The target is a histidine kinase from Chloroflexota, possibly just one domain of it.

Target sequence: MIANSPDSQPVNLKRKAVHAKDATILIVEDNPSNFVLMARMLAYMGVQRCEWKTSGWQVVEFADTLPQVYLILMDIRLPYEDGYAALKKLRDHPRLTDTMVVAVTAEASSEQMAKARAAGFDGFIGKPLDPDKFPDQISRLLRGEEVWELGTR

Starting minibinder sequence: NEKIEILISELRAAVRELSGENRREMAALTEEAVEEYRAAGGDEEENERVQDRLMDLIKEAFHLIVAERQ

Structure prediction before any mutation:
Amino acid sequence: MIANSPDSQPVNLKRKAVHAKDATILIVEDNPSNFVLMARMLAYMGVQRCEWKTSGWQVVEFADTLPQVYLILMDIRLPYEDGYAALKKLRDHPRLTDTMVVAVTAEASSEQMAKARAAGFDGFIGKPLDPDKFPDQISRLLRGEEVWELGTR
Amino acid sequence: NEKIEILISELRAAVRELSGENRREMAALTEEAVEEYRAAGGDEEENERVQDRLMDLIKEAFHLIVAERQ
Repeated sequence: MIANSPDSQPVNLKRKAVHAKDATILIVEDNPSNFVLMARMLAYMGVQRCEWKTSGWQVVEFADTLPQVYLILMDIRLPYEDGYAALKKLRDHPRLTDTMVVAVTAEASSEQMAKARAAGFDGFIGKPLDPDKFPDQISRLLRGEEVWELGTR
Repeated sequence: NEKIEILISELRAAVRELSGENRREMAALTEEAVEEYRAAGGDEEENERVQDRLMDLIKEAFHLIVAERQ
């Protein structure tokens, strides 16, 4: 446990919690099976505002057209612009610098997770996405907690 | 286009979980999107528009399914 929480709080909160119905979530994912899994789970959790991009092309520009985006779930191995370059642009953007950005990747190793943390991602979820874990992972993110999990092997 | 074929199949399955007017309306929208796909004839820009529409319809179908079960 990181001891950077205010007095009496044991968890490391990245930002204030938001109810699922009030969150705007952007998903950057081009695999239809992953999209369908996420769409079903997010709907069951009560997320009302979810946007999708199927490529890394102009992700930051797209996010800027939306109401305040709370969370971006981003596959970092997309064509055109990698997720690290997109993250840097997000952190330099006046409206998006505080948006939670979570890497979602098939390259889930301890080394890749450490690289993502050093680059300033707010979390890391390994693929394949696990339908038994995904709802809890999202709930924690919506509470402002970071999620750092390699996933199943 | 394999991605679009998967999305059509998933959307049709989701629509079958709906009932009443929701099922009828979503089925009609699904078939409109299928017709757009067929009319596109493999055009990549048209296929991308159809893909986006199918993803939006899938989101809507899941929201309606959740609403019907509450």

Every structure and binding change described here is a computational prediction, and none has been observed in an experiment.

Q: How does the binder variant E10->V compare in affinity with the baseline, the best design so far?

A: It is predicted to fall far short. E10, on the binder's first helix, rests against the target's V36, but with valine there the model cannot place the binder reliably. A hydrophobic partner for V36 sounds reasonable, yet valine is short, lacks a polar tip and is less at home in a helix, any of which could matter.

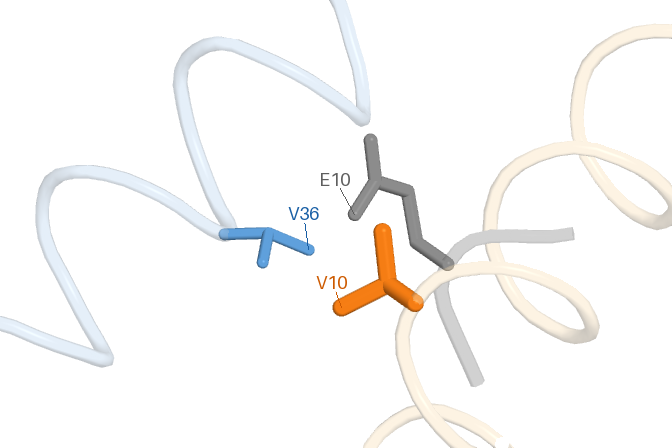
E10->V beside target V36, with the old side chain in gray, the new one in orange and the target's residues in blue. Throughout, dashed lines are the polar contacts of just the one model drawn; the description keeps to bonds found in a majority of the models.

Q: Would E17->I with K59->Q make a stronger or a weaker binder?

A: Weaker, the model suggests. Isoleucine gives up E17's salt bridge to target R40. On the third helix, Q59 keeps the lysine's hydrogen bond to the backbone of target C50, and lies against F35 and C50 instead of W52. Binder V66 also loses touch with target A43. The broken salt bridge is a plausible cause, but the two mutations are not separated here.

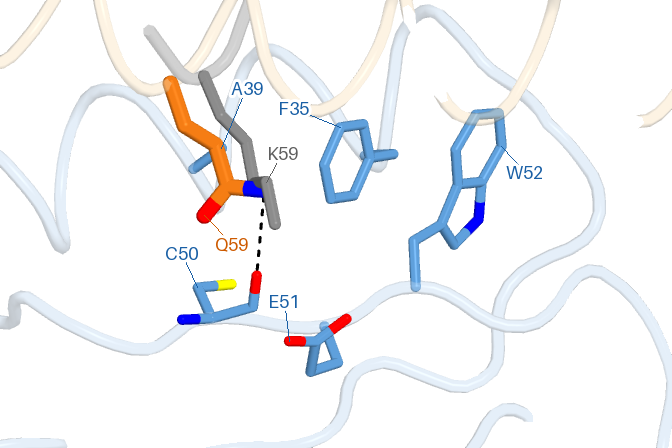
K59->Q with target F35, A39, C50, E51 and W52.

Q: Up, down or flat: what does K59->H do to binding?

A: Sharply down, in the prediction. Histidine still touches target C50, but its hydrogen bond goes to the backbone of Q48, and the contact with W52 disappears. It may be that this small, polar ring offers neither lysine's reach nor enough hydrophobic surface to compensate.

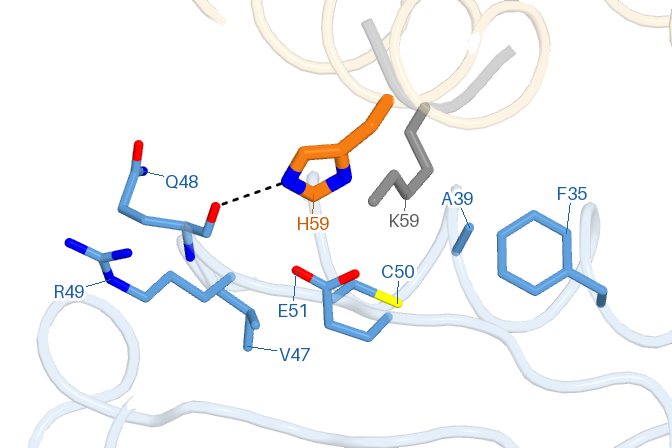
K59->H near target Q48, C50 and E51.

Q: If K59->R and F62->Y were the only differences from the baseline, would binding stay the same?

A: No, it is expected to drop a long way. R59 keeps the hydrogen bond to target C50 and forms a salt bridge with E51, though it leaves W52. Y62 sits against target V36, A39 and R40, just as phenylalanine does. These contacts hardly explain so large a loss. Burying tyrosine's hydroxyl could be costly, but either mutation might be responsible.

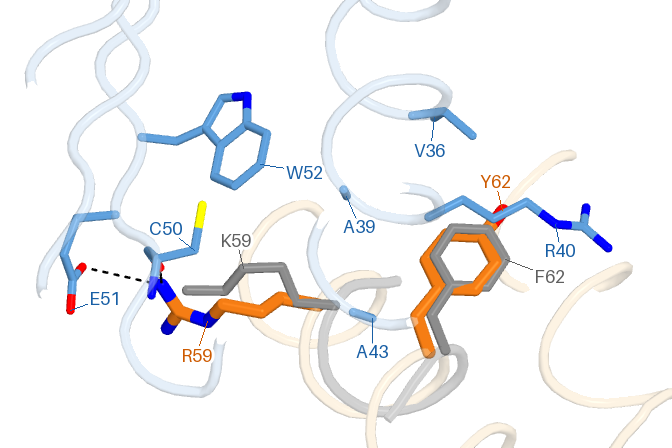
F62->Y and K59->R with target V36, A39, R40, C50 and E51.

Q: Where does K59->Y stand against the baseline?

A: Its predicted affinity is a close match. Tyrosine trades the C50 hydrogen bond and the W52 contact for a place against target A39, L42, A43 and C50, and it bonds to the backbone of V47. Binder H63 also bonds to that backbone, while V66 leaves target A43. A large ring on this hydrophobic patch seems to make up for what lysine supplied.

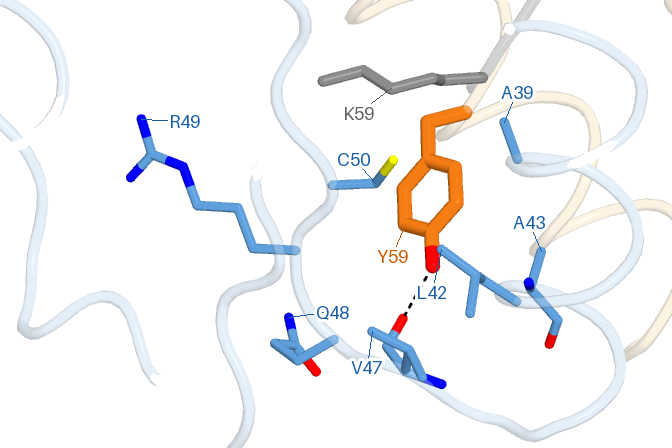
K59->Y among target A39, L42, A43, V47 and C50.

Q: Is E17->Y a stronger or a weaker candidate?

A: Weaker, by the model's estimate. The salt bridge to target R40 is gone, and tyrosine finds no lasting contact in its place. Because this mutation comes alone, it supports the idea that position 17 needs its negative charge, and that the same loss contributed when isoleucine was there.

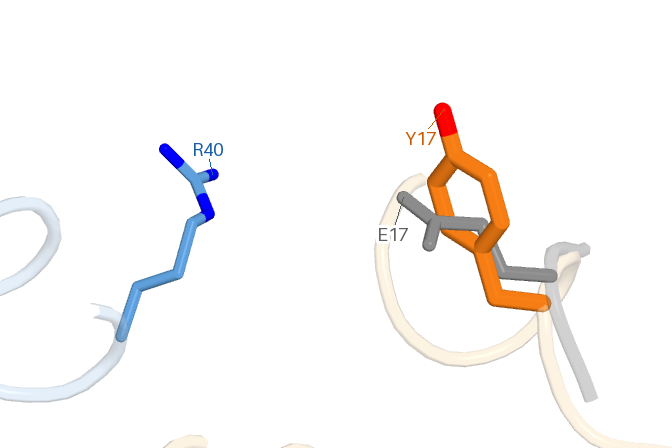
E17->Y near target R40.

Q: Does binding go up, go down or stay flat with L7->T and H63->N?

A: Predicted binding goes steeply down. L7 spans target P32 and F35, whereas threonine reaches only P32. N63 gives up histidine's contact with target A43 and merely grazes Q48. Binder K59 loses its hydrogen bond to target C50 too, although I58 gains contact with V36. Two smaller side chains probably thin the packing on both helices, and their shares of the loss are unknown.

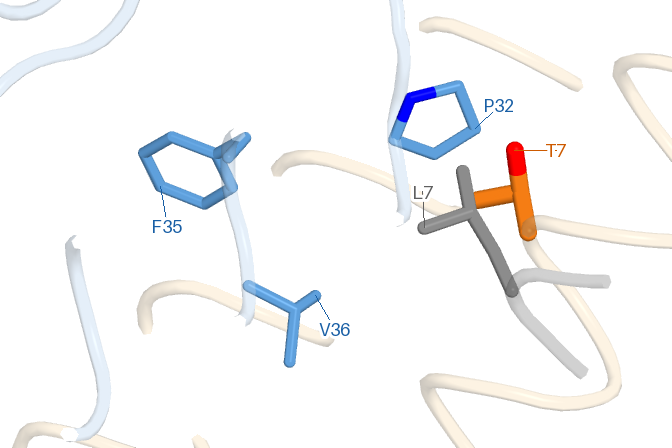
L7->T with target P32, F35 and V36.

Q: With I6->V as the only change, would binding hold steady?

A: Yes, it is modelled as about the same. Both side chains lean on target P32 from the first helix, so isoleucine's extra carbon appears to add little. The baseline keeps I6.

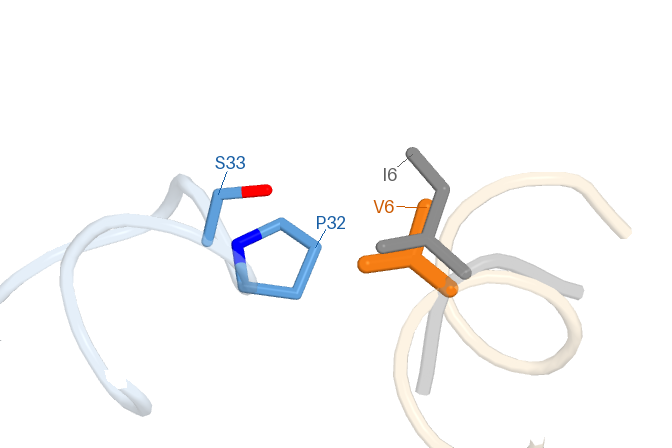
I6->V beside target P32 and S33.

Q: How does K3->E with E10->K measure up to the baseline?

A: It is computed to be much poorer, with no dependable binding arrangement. In the baseline, K3 touches target P32 and donates a hydrogen bond to the backbone of D30, while E10 lies on V36. Glutamate cannot donate that bond and could be repelled by D30. Both charges are reversed at once, however, so neither can take the blame alone.

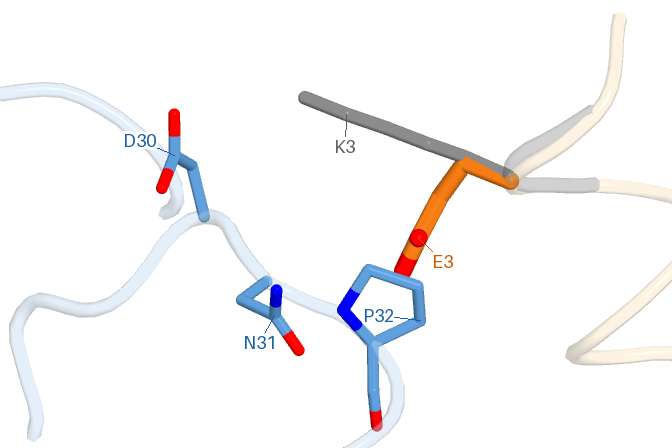
K3->E near target D30, N31 and P32, with the variant laid onto the earlier design's pose.

Q: Would E10->H with D56->E bind more strongly or more weakly?

A: More strongly, the model predicts, and this variant becomes the baseline. H10 keeps the contact with target V36 and adds a hydrogen bond to S33. On the third helix, D56 has no stable contact, while E56 brings its negative charge close to target E51, which looks unfavorable. Histidine is therefore the likelier source of the gain, though neither mutation is tested alone.

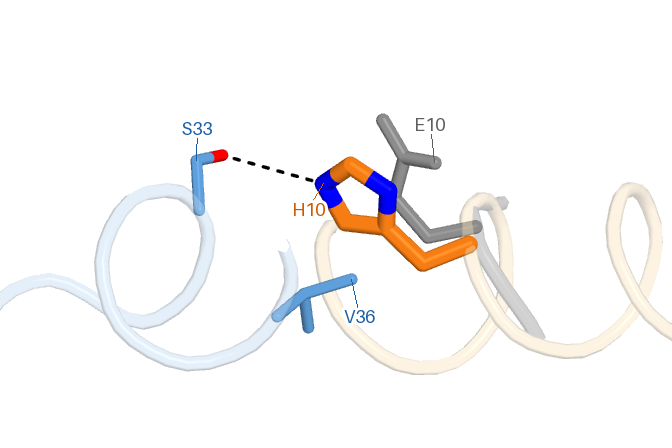
E10->H with target S33 and V36.

Q: Up, down or flat for I6->M with L7->M?

A: Down, as computed. M6 still meets target P32, and M7 meets P32 and W52, as L7 does in the current baseline. The visible loss is elsewhere, as binder Q51 comes away from target W52. Perhaps the flexible methionines hold the first helix less firmly than the branched residues do.

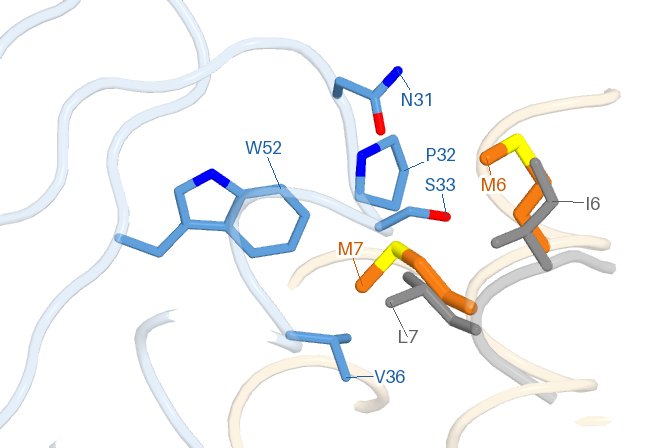
L7->M and I6->M around target P32 and W52.

Q: If K59->F were the sole difference, would binding be unchanged?

A: Yes, roughly, according to the model. In this baseline K59 hydrogen-bonds to the backbone of target C50 and forms a salt bridge with E51. Phenylalanine does neither, but spreads over A39, A43 and the stretch from V47 to C50. Binder H63 gains a bond to the backbone of target V47, and V66 loses A43. Packing apparently balances the lost polar contacts, and lysine stays.

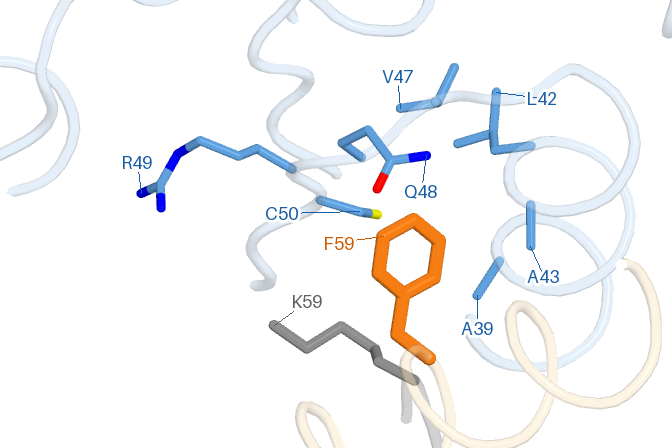
K59->F among target A39, A43 and V47 through C50.

Q: How does the affinity of M55->N with F62->M compare with the baseline's?

A: It is predicted to be far lower, and no convincing complex emerges. Both residues lie on the third helix, M55 against target F35 and W52, and F62 across V36, A39 and R40. Putting a polar amide against aromatic rings could hurt, as could replacing a broad ring with a flexible chain. This pair cannot tell us which matters more.

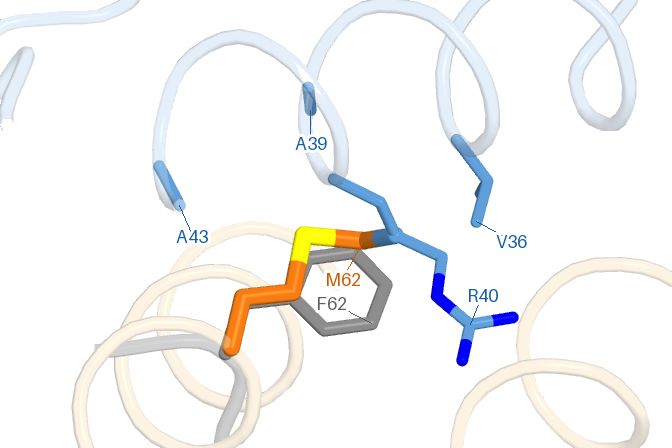
F62->M with target V36, A39, R40 and A43.

Q: Stronger or weaker with M55->A?

A: Stronger, in the prediction, so it joins H10 and E56 in the baseline. Alanine touches target F35 and W52 just as methionine does, so no new partner at this position explains the gain. A methyl group may let the helix settle more comfortably against the two rings, and alanine also favors helical structure.

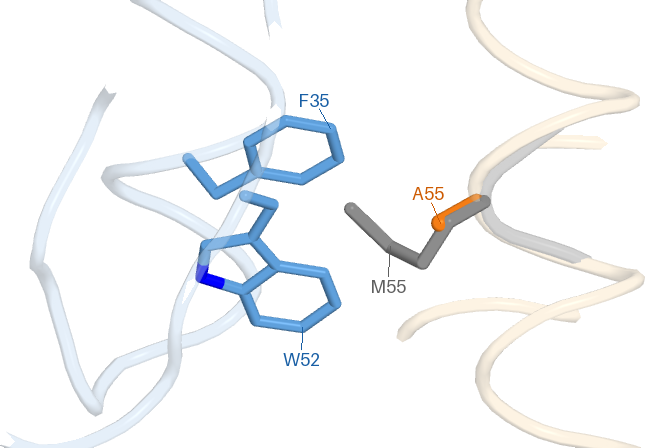
M55->A against target F35 and W52.

Q: Which way does binding move with K3->Y and F62->Q?

A: Far down, the model says, and the binder shifts on the target. Position 3 moves from target P32 to V36. Q62 abandons V36, A39 and R40, bonding to the backbones of target W52 and T54 and touching K53 and the target's own F62. Binder H10 loses its packing against target S33. Losing the ring at binder position 62 may remove an anchor, although Y3 could also drive the shift.

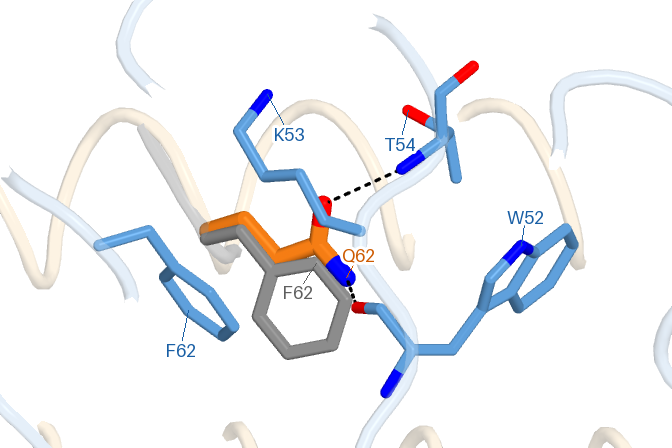
F62->Q with target W52, K53, T54 and F62, and the old binder laid onto the new pose.

Q: If only Q51->M were changed, would binding remain the same?

A: Yes, it is expected to stay about level. Glutamine and methionine both rest on target W52 from the third helix, which suggests that the amide is not essential to this contact. The baseline retains Q51.

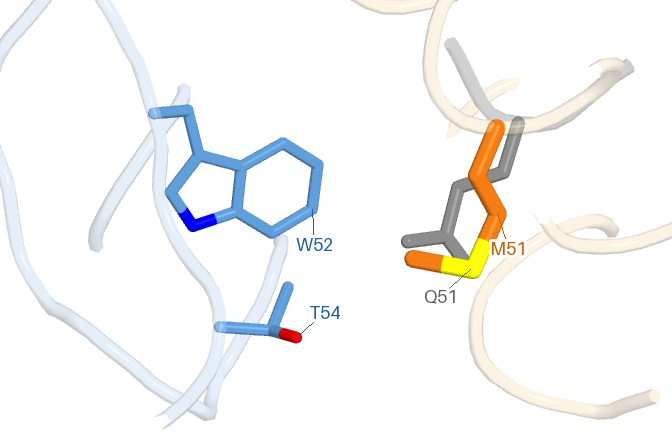
Q51->M near target W52 and T54.

Q: How does Q51->I with I58->T fare against the baseline?

A: The two are nearly equal in predicted affinity. I51 maintains the contact with target W52, while T58 only brushes V36, on which isoleucine rests. Both positions seem forgiving, though a gain at one could hide a loss at the other. Neither mutation is kept.

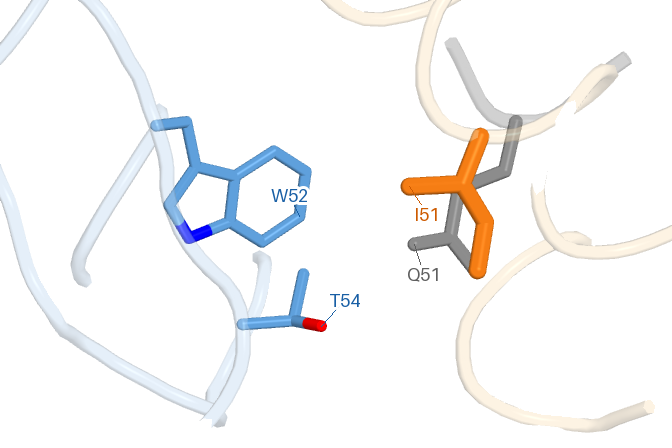
Q51->I near target W52 and T54.

Q: Is I58->V a stronger or a weaker candidate?

A: Neither, as the model finds it equivalent. Valine still reaches target V36, so a slightly smaller hydrophobic side chain appears sufficient here. I58 stays.

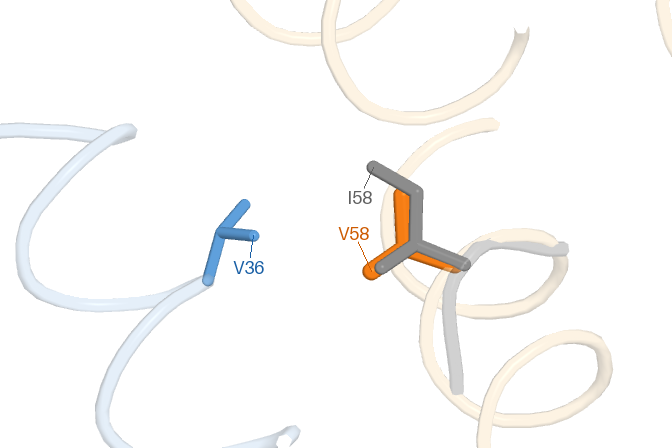
I58->V beside target V36.

Q: Up, down or flat for K59->F, now that the baseline carries A55?

A: Flat, in the prediction. Phenylalanine gives up lysine's contact with target F35, its bond to C50 and its salt bridge with E51, and instead covers A39, L42, A43, V47, Q48 and C50. Binder H63 picks up target G46, E56 is no longer close to target E51, and V66 leaves A43. The exchanges again seem to cancel, and K59 is retained.

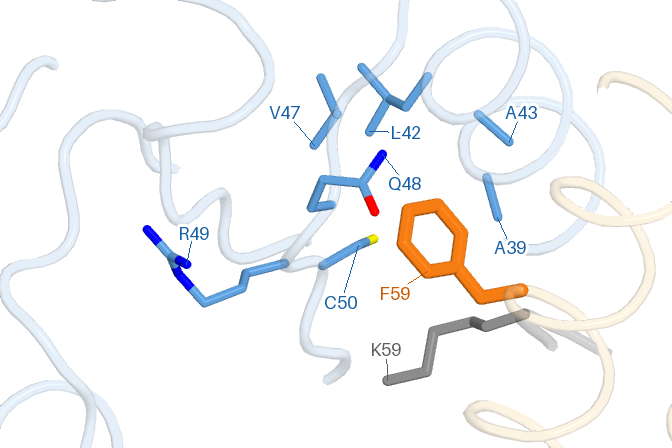
K59->F among target A39, L42, A43, V47, Q48 and C50.

The best design overall carries E10->H, M55->A and D56->E. Its interface is modelled with confidence, and it is predicted to bind far better than the starting design.

Final sequence: NEKIEILISHLRAAVRELSGENRREMAALTEEAVEEYRAAGGDEEENERVQDRLAELIKEAFHLIVAERQ

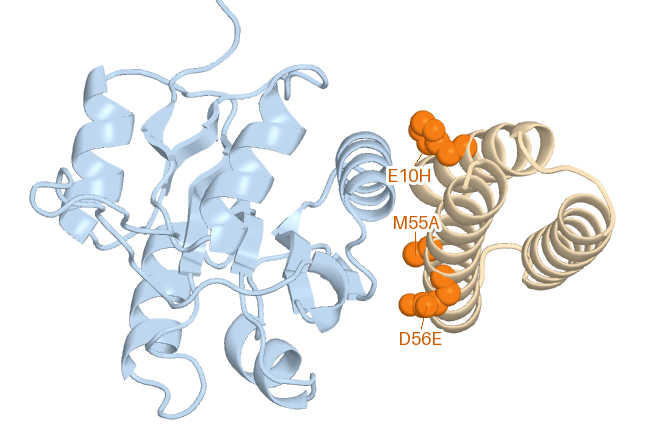
The whole final complex, with the target in pale blue, the binder in pale orange and the side chains that differ from the start as orange spheres.

What does this target want from a binder? The predictions favor two helices covering its largely hydrophobic surface from P32 to Y44 and across to W52, with polar contacts around it. On the first helix, they favor branched hydrophobic residues at positions 6 and 7 against target P32, histidine at 10 to meet S33 and V36, and glutamate at 17 to pair with R40. K3 is best left beside target P32, though it is only ever changed together with another residue.

On the third helix, they favor a small alanine at 55 against target F35 and W52. They also favor keeping F62 over V36, A39 and R40, since every variant that replaces it does much worse, albeit always with a second mutation. Position 59 accepts either lysine, which reaches the C50 backbone and E51, or phenylalanine or tyrosine, which lie over A39 and A43. Binder H63, V66 and R69 complete the interface around target A43 and Y44. Positions 51 and 58 tolerate the substitutions tried, and E56 has no demonstrated benefit of its own.

The clearest things to avoid, on these predictions, are valine at 10, histidine at 59 and the loss of the acid at 17. Paired mutations also argue for caution with charge reversals on the first helix, methionines at 6 and 7, and polar replacements at 7, 55 or 62.